Q: The target is an Ig-like domain-containing protein from Gammaproteobacteria.

Target sequence: AGVSAVTATINSSTQSQNVTFIADVRTAKIADLVVIKDGSEADGSTANTLRARVTDAFGNALAGQTVSVLADNGATVASTVTTEPDGTVEISVTSQTAGVSAVTASINNSTLSRDVTFIADVRTAQIADLVVIKDGSVADGAMANMLRARVTDAFGNALAGQTVSVMAGNGATTAPTVITEPDGTLEISVTSQT

Starting minibinder: SQLERDALTTFLIVLKRELDRLARSADVAKQVRLIRNFILRFAADHPGVVASPLFREKTQEVVEAMGRKHPAYRGTFLEIFRFILEQMDKLKQ

This is the structural model for those sequences.
Amino acid sequence: AGVSAVTATINSSTQSQNVTFIADVRTAKIADLVVIKDGSEADGSTANTLRARVTDAFGNALAGQTVSVLADNGATVASTVTTEPDGTVEISVTSQTAGVSAVTASINNSTLSRDVTFIADVRTAQIADLVVIKDGSVADGAMANMLRARVTDAFGNALAGQTVSVMAGNGATTAPTVITEPDGTLEISVTSQT
Amino acid sequence: SQLERDALTTFLIVLKRELDRLARSADVAKQVRLIRNFILRFAADHPGVVASPLFREKTQEVVEAMGRKHPAYRGTFLEIFRFILEQMDKLKQ
Repeated sequence: AGVSAVTATINSSTQSQNVTFIADVRTAKIADLVVIKDGSEADGSTANTLRARVTDAFGNALAGQTVSVLADNGATVASTVTTEPDGTVEISVTSQTAGVSAVTASINNSTLSRDVTFIADVRTAQIADLVVIKDGSVADGAMANMLRARVTDAFGNALAGQTVSVMAGNGATTAPTVITEPDGTLEISVTSQT
Repeated sequence: SQLERDALTTFLIVLKRELDRLARSADVAKQVRLIRNFILRFAADHPGVVASPLFREKTQEVVEAMGRKHPAYRGTFLEIFRFILEQMDKLKQ
């Protein structure tokens, strides 16, 4: 696709004219789908981004082409995007669900999928629940009562590796801090002599 | 239209992946809710596709195939298909 100059010459007599070739929209395909930004927070507003490139069967860039887009695992994306003059288009994806979301783009039954990852937002960490799992232990300083806590971000995504401060009253003993497991939970052991 | 065919193709691919994800999920109720929201958004964005008989036929094929792949989840997949049919029926009004 593009402009070709055609020059005709005889005996030093020369004429030139331009002719224009256009890309074939009938053979439009997704030529590439690339992750540009990954690892954004699952806060519903911070985007991961991809770039799609649409060409005809011969690799000519296709502007103005409408690409269908969907994402899985709760992620949000515009349902269609339109290619720029260079045949590319940016796809922005947001989510409130931490984890992997596959983004699928298609045109003319040509499809490509790429994974992006959303991470739980440590800045909004909260104790989502705290439950007693063992109670009524003897106050001998050795037998423990047990609790389990679940730590999530504001949207309920589990937060691993978070340090939680723990305190017990009435002279009971606990570890001063506990760290969440990969599933966002932790257990608290409490003993007392009173 | 070709845009409508592309949208349908994309939906079927994503639906199949979502049903696979549900079968691996520790929290089936959450995954069902996410899938329902996905269907609602698609219906809002592509009402002409969702209203078509081809949409019903192709989504039924996916649901039945996935029910064979994951027999323990067949009932849940049928509930999702019933939800799809509800969205189709709403568009007839």

A: No experiment stands behind these structures or binding outcomes; all are computed predictions.

Q: The first candidate is Leu3Ala, in the binder's first helix. The starting design has no reliable docked position, so Leu3 has no known partner. What happens?

A: The edit is predicted to diminish binding. This candidate cannot be placed reliably either, so no contacts explain the result. The starting design remains the current lead.

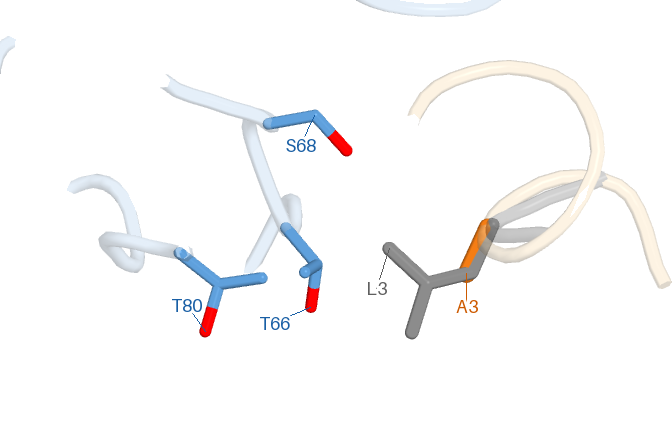
Leu3Ala near target Thr66, Ser68 and Thr80, with the old side chain gray, the new one orange and target residues blue. These views use one predicted model apiece and draw its polar contacts as dashes; the text counts only contacts that most of the models share.

Q: What about Leu34Phe, in the second helix, where the leucine's partners are also unknown?

A: The modelled interaction gets weaker, and the edit is dropped. Phenylalanine is bulkier and more rigid, but with the docking still uncertain, the cause is unclear.

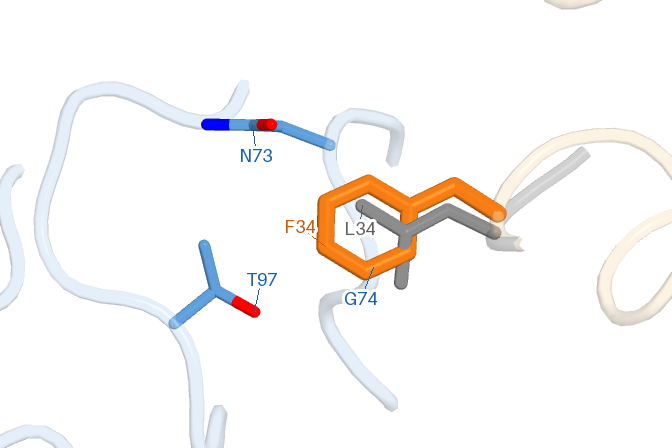
Leu34Phe with target Asn73, Gly74 and Thr97.

Q: Glu18Gln removes a charge from the first helix, again at a residue with no established contacts. How does it fare?

A: Predicted binding is stronger, and this becomes the current lead. The binder now has a defined position, with Gln18 resting against target Asp72 and hydrogen bonding to the backbone of Asn73. Glutamate probably repels Asp72, whereas glutamine is neutral and can donate a hydrogen bond.

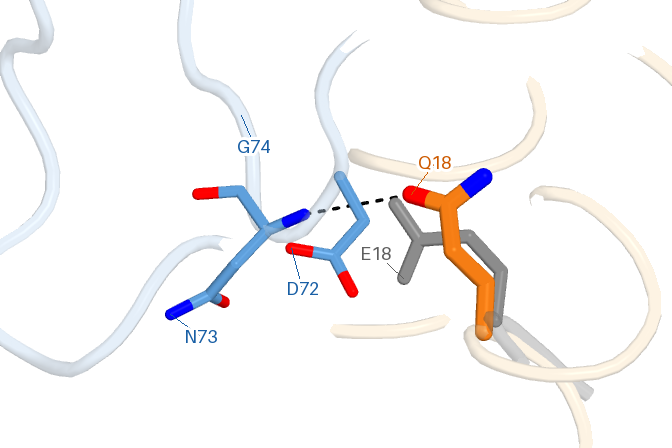
Glu18Gln with target Asp72, Asn73 and Gly74.

Q: In the current lead, binder Leu34 lies against target Asn73. What does Leu34Ala do?

A: It is predicted to destabilize the complex greatly, and the binder loses its defined position. Since phenylalanine also did worse here, leucine's size and shape may suit the contact or the binder's own fold. Leu34 stays.

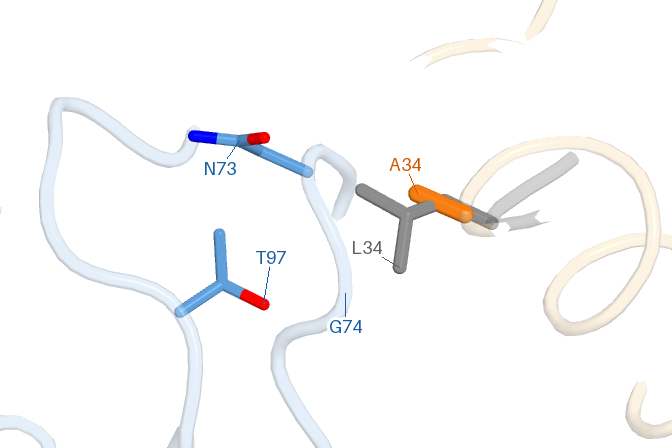
Leu34Ala with target Asn73, Gly74 and Thr97.

Q: Next is Thr10Ile/Val32Thr. Thr10, in the first helix, touches target Leu70 and Thr104 and hydrogen bonds to Ser106. Val32, in the second, has no consistent partner. What is the result?

A: The pair is predicted to boost binding greatly, and both edits enter the current lead. Ile10 covers target Ser68, Val69, Leu70 and Thr104, while Thr32 has no lasting contact. Binder Asp6 now meets Ser106 and takes over the hydrogen bond, and binder Leu3 leaves target Thr66. Better nonpolar packing across the target's strands is plausible, but this candidate cannot separate the edits.

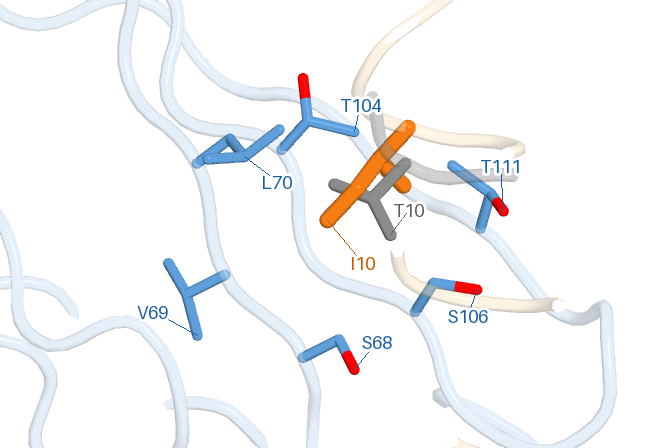
Thr10Ile with target Ser68, Val69, Leu70, Thr104 and Ser106.

Q: One helical turn along, binder Val14 contacts target Leu70 and Asp72. What comes of Val14Thr?

A: The modelled interaction gets stronger, so Thr14 joins the current lead. It touches Asp72 but no longer Leu70, and binder Arg17 gains contact with target Ala102. Threonine keeps valine's branched shape, and its hydroxyl is probably a better neighbor for the charged aspartate, although no hydrogen bond appears.

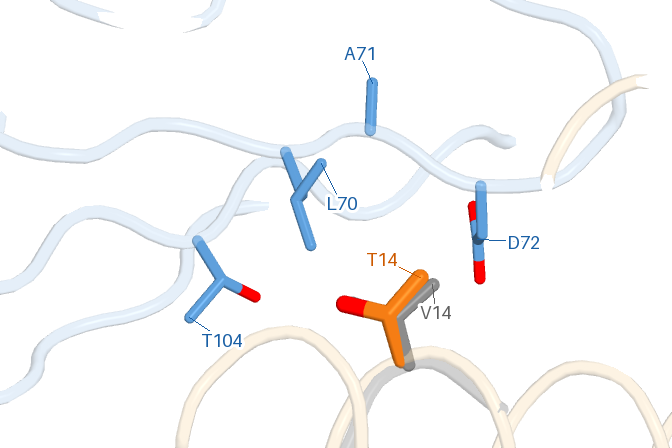
Val14Thr with target Leu70, Ala71, Asp72 and Thr104.

Q: Binder Gln2, at the start of the first helix, leans on target Asn108 and hydrogen bonds to Asn109. How about Gln2Asp?

A: Predicted binding is essentially unchanged, and the current lead keeps Gln2. The shorter aspartate makes no persistent contact, which suggests that these interactions at the helix tip contribute little.

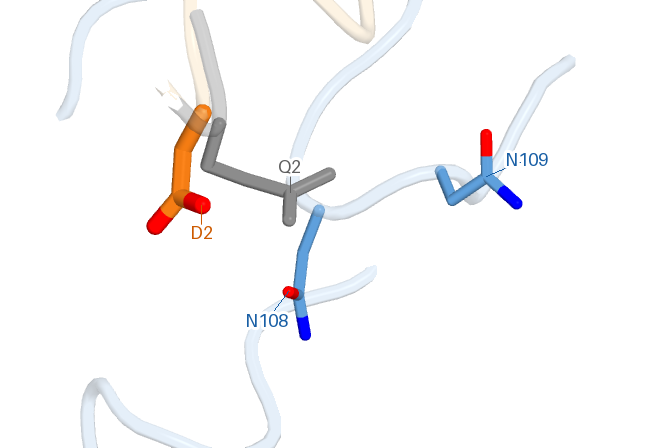
Gln2Asp with target Asn108 and Asn109.

Q: Binder Asp6 touches target Ser106 and Ile107, and hydrogen bonds to Ser106 and the backbone of Asn108 and Asn109. What follows from Asp6Asn?

A: By the model, this candidate is less likely to bind, so Asp6 stays. Asn6 sits against Ser106, Ile107 and Asn108, but the hydrogen bonds disappear, as does the one from binder Gln2 to Asn109. A carboxylate can accept bonds from a hydroxyl and backbone NH groups together, an arrangement the neutral amide probably cannot match.

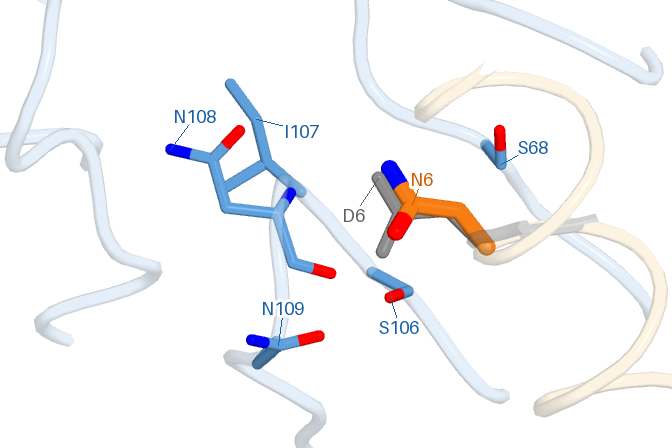
Asp6Asn with target Ser106, Ile107, Asn108 and Asn109.

Q: Consider Thr14Asn/Phe38Asn. Thr14 meets target Asp72, and Phe38, in the second helix, rests on target Leu70. What does the model say?

A: Predicted binding is much weaker, and neither edit is kept. Asn14 touches Leu70 and Asp72, Asn38 hydrogen bonds to the backbone of target Ala71, and binder Phe11 reaches Leu70. However, binder Phe42 loses Leu70, and Gln18 loses its bond to Asn73. Stripping aromatic cover from the leucine may be costly, though either edit could be responsible.

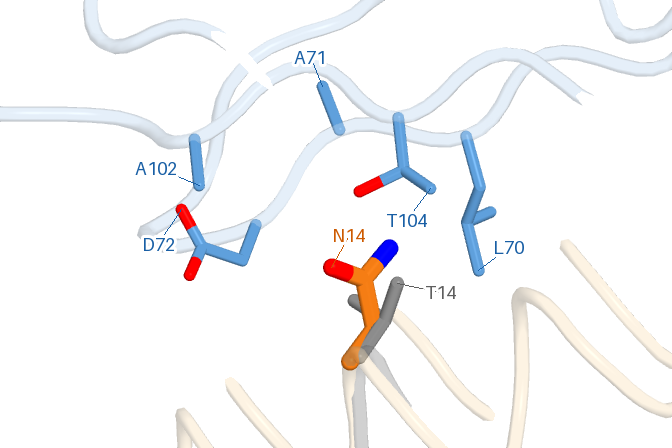
Thr14Asn with target Leu70, Ala71 and Asp72.

Q: Binder Gln18 lies against target Asp72 and bonds to the Asn73 backbone. Does Gln18Tyr change anything?

A: The modelled interaction stays about as strong, so the current lead retains Gln18. Tyrosine contacts Asp72 and Asn73 and hydrogen bonds to the backbone of Asn73 and Gly74. Both residues are neutral donors, so that property, which glutamate lacks, may matter more than size.

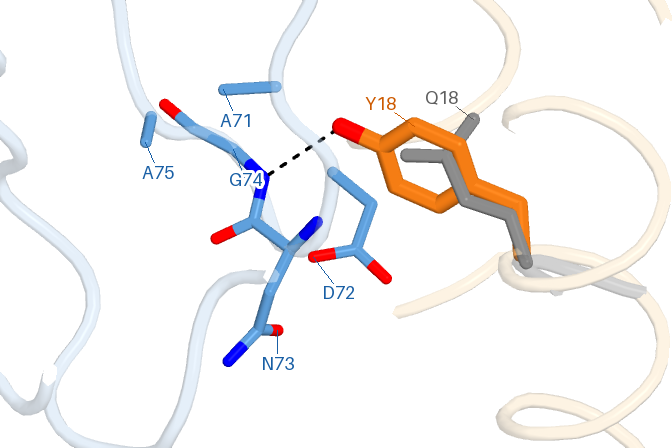
Gln18Tyr with target Asp72, Asn73 and Gly74.

Q: Binder Ile10 spans target Ser68, Val69, Leu70 and Thr104. What happens with Ile10Thr, which restores the starting residue?

A: The reversal is predicted to destabilize the complex and is not adopted. Thr10 keeps Val69, Leu70 and Thr104 but misses Ser68. Binder Ile13 gains target Thr111, while the hydrogen bonds from Gln2 to Asn109 and Asp6 to Ser106 vanish. This isolates a benefit of isoleucine, which probably fills the site better and helps seat the helix.

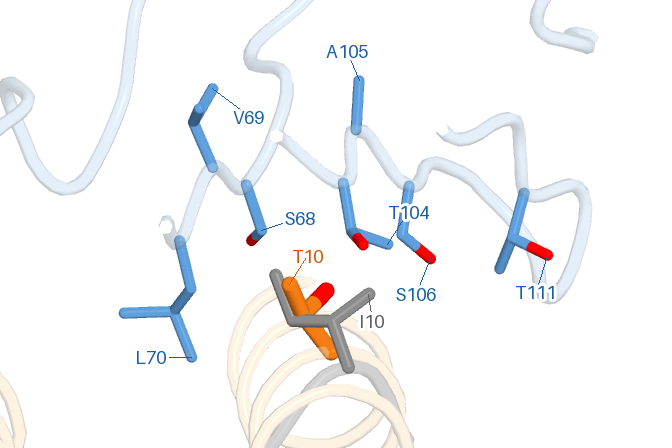
Ile10Thr with target Ser68, Val69, Leu70, Thr104 and Ser106.

Q: Phe38Glu/Arg41Leu alters the second helix, where Phe38 covers target Leu70 and Arg41 has no regular partner. How does that go?

A: The pair is predicted to diminish binding, leaving the current lead as it is. Glu38 only grazes target Leu70, Ala71 and Ala75, and Leu41 stays unengaged. Binder Phe11 and Thr14 pick up Leu70, but Phe42 loses it, and the bond from Gln18 to Asn73 breaks. This echoes the Asn38 candidate and suggests that Leu70 prefers a nonpolar partner, although position 38 changes only alongside another edit.

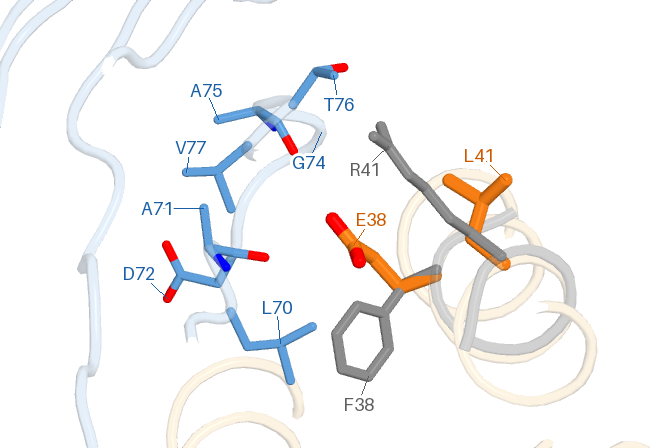
Phe38Glu/Arg41Leu with target Leu70, Ala71, Asp72 and Ala75.

Q: And Ile10Met, replacing the isoleucine that lies across target Ser68, Val69, Leu70 and Thr104?

A: The modelled interaction gets far weaker, so Ile10 stays. Methionine keeps those partners and extends to Ala105 and Ser106, so the contacts alone do not explain the drop. Its long, flexible chain may fit less snugly. With the threonine result, this suggests that the site needs both nonpolar character and a compact, branched shape.

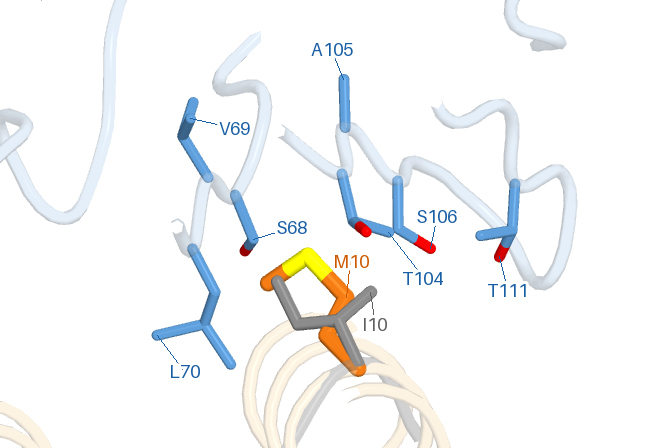
Ile10Met with target Ser68, Val69, Leu70, Thr104, Ala105 and Ser106.

Q: In Phe11Tyr/Asp45Tyr, Phe11 of the first helix only brushes target Leu70, and Asp45 of the second touches target Ser79. What is the outcome?

A: This candidate is less likely to bind, by the model, and both edits are discarded. Tyr11 still skims Leu70 and Tyr45 still meets Ser79, so the contacts reveal neither the cause nor which edit matters.

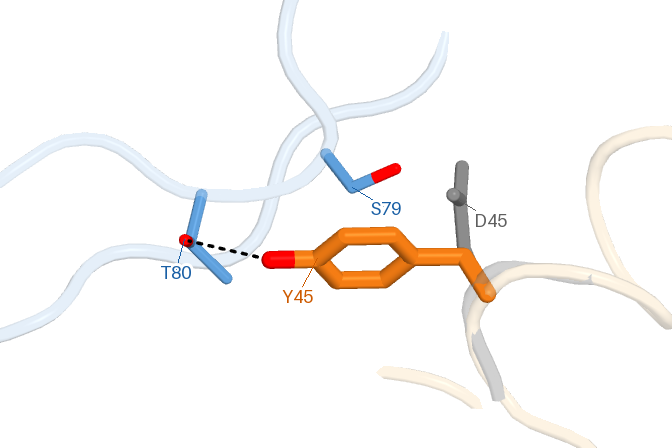
Asp45Tyr with target Ser79 and Thr80.

Q: Arg17Phe/Arg21Met changes the first helix. Arg17 touches target Ala102 and hydrogen bonds to Thr104 and Ser113. Arg21 forms a salt bridge with Asp72, contacts Asn73 and bonds to the Val100 backbone. How does it turn out?

A: Predicted binding is far weaker, and both arginines stay. The candidate has no dependable docked position. Neither replacement offers a positive charge or a side-chain hydrogen bond donor, so the polar network probably collapses, though each arginine's share is unknown.

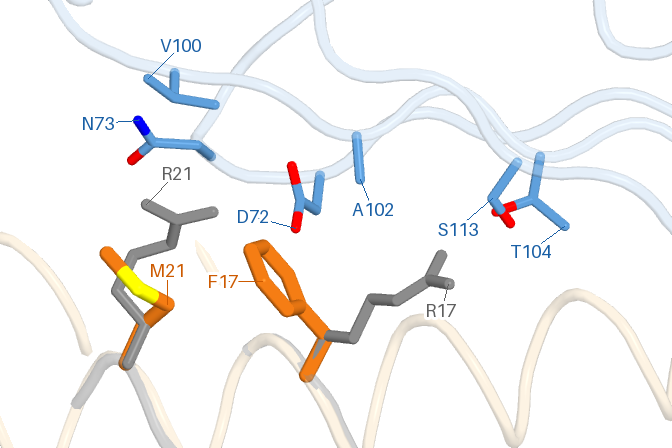
Arg17Phe/Arg21Met laid onto the earlier design's pose, with target Asp72, Asn73, Val100, Ala102, Thr104 and Ser113.

Q: Which design is best overall?

A: The current lead, carrying Thr10Ile/Val14Thr/Glu18Gln/Val32Thr. Its predicted binding is far stronger than the starting design's, and its interface is modelled with confidence.

Final sequence: SQLERDALTIFLITLKRQLDRLARSADVAKQTRLIRNFILRFAADHPGVVASPLFREKTQEVVEAMGRKHPAYRGTFLEIFRFILEQMDKLKQ

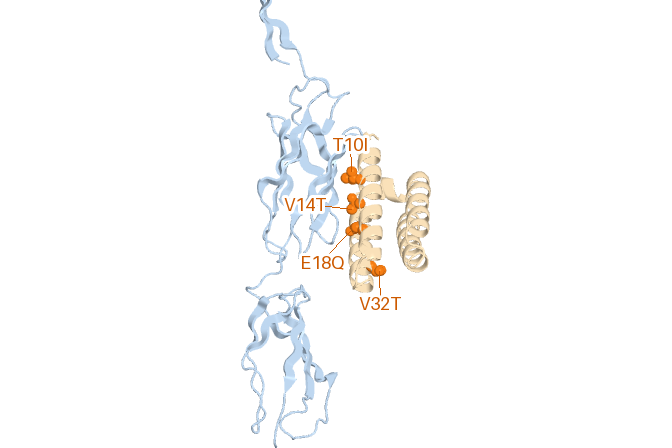
The whole final complex, with the target pale blue, the binder pale orange and side chains that differ from the start as orange spheres.

Q: What does this target want from a binder?

A: The predictions favor a helix laid across the target's strands, with a nonpolar center and polar anchors on either side. At the center, binder position 10 does best with isoleucine against target Ser68, Val69, Leu70 and Thr104, while Phe38 and Phe42 cover Leu70 from the second helix. On one side, Asp6 supplies a carboxylate for target Ser106 and the Asn108 and Asn109 backbone. On the other, the target's Asp72 loop suits a small polar threonine at 14, a neutral donor such as glutamine or tyrosine at 18, and arginine at 21, with Arg17 bonding to target Thr104 and Ser113 nearby. Position 2 appears tolerant.

The predictions argue against glutamate at 18, asparagine at 6, threonine or methionine at 10, and alanine or phenylalanine in place of Leu34. On the evidence of paired edits, they also disfavor a polar residue at 38 and replacing both arginines with nonpolar residues. Touching more target residues does not by itself improve predicted binding; shape and charge must match too.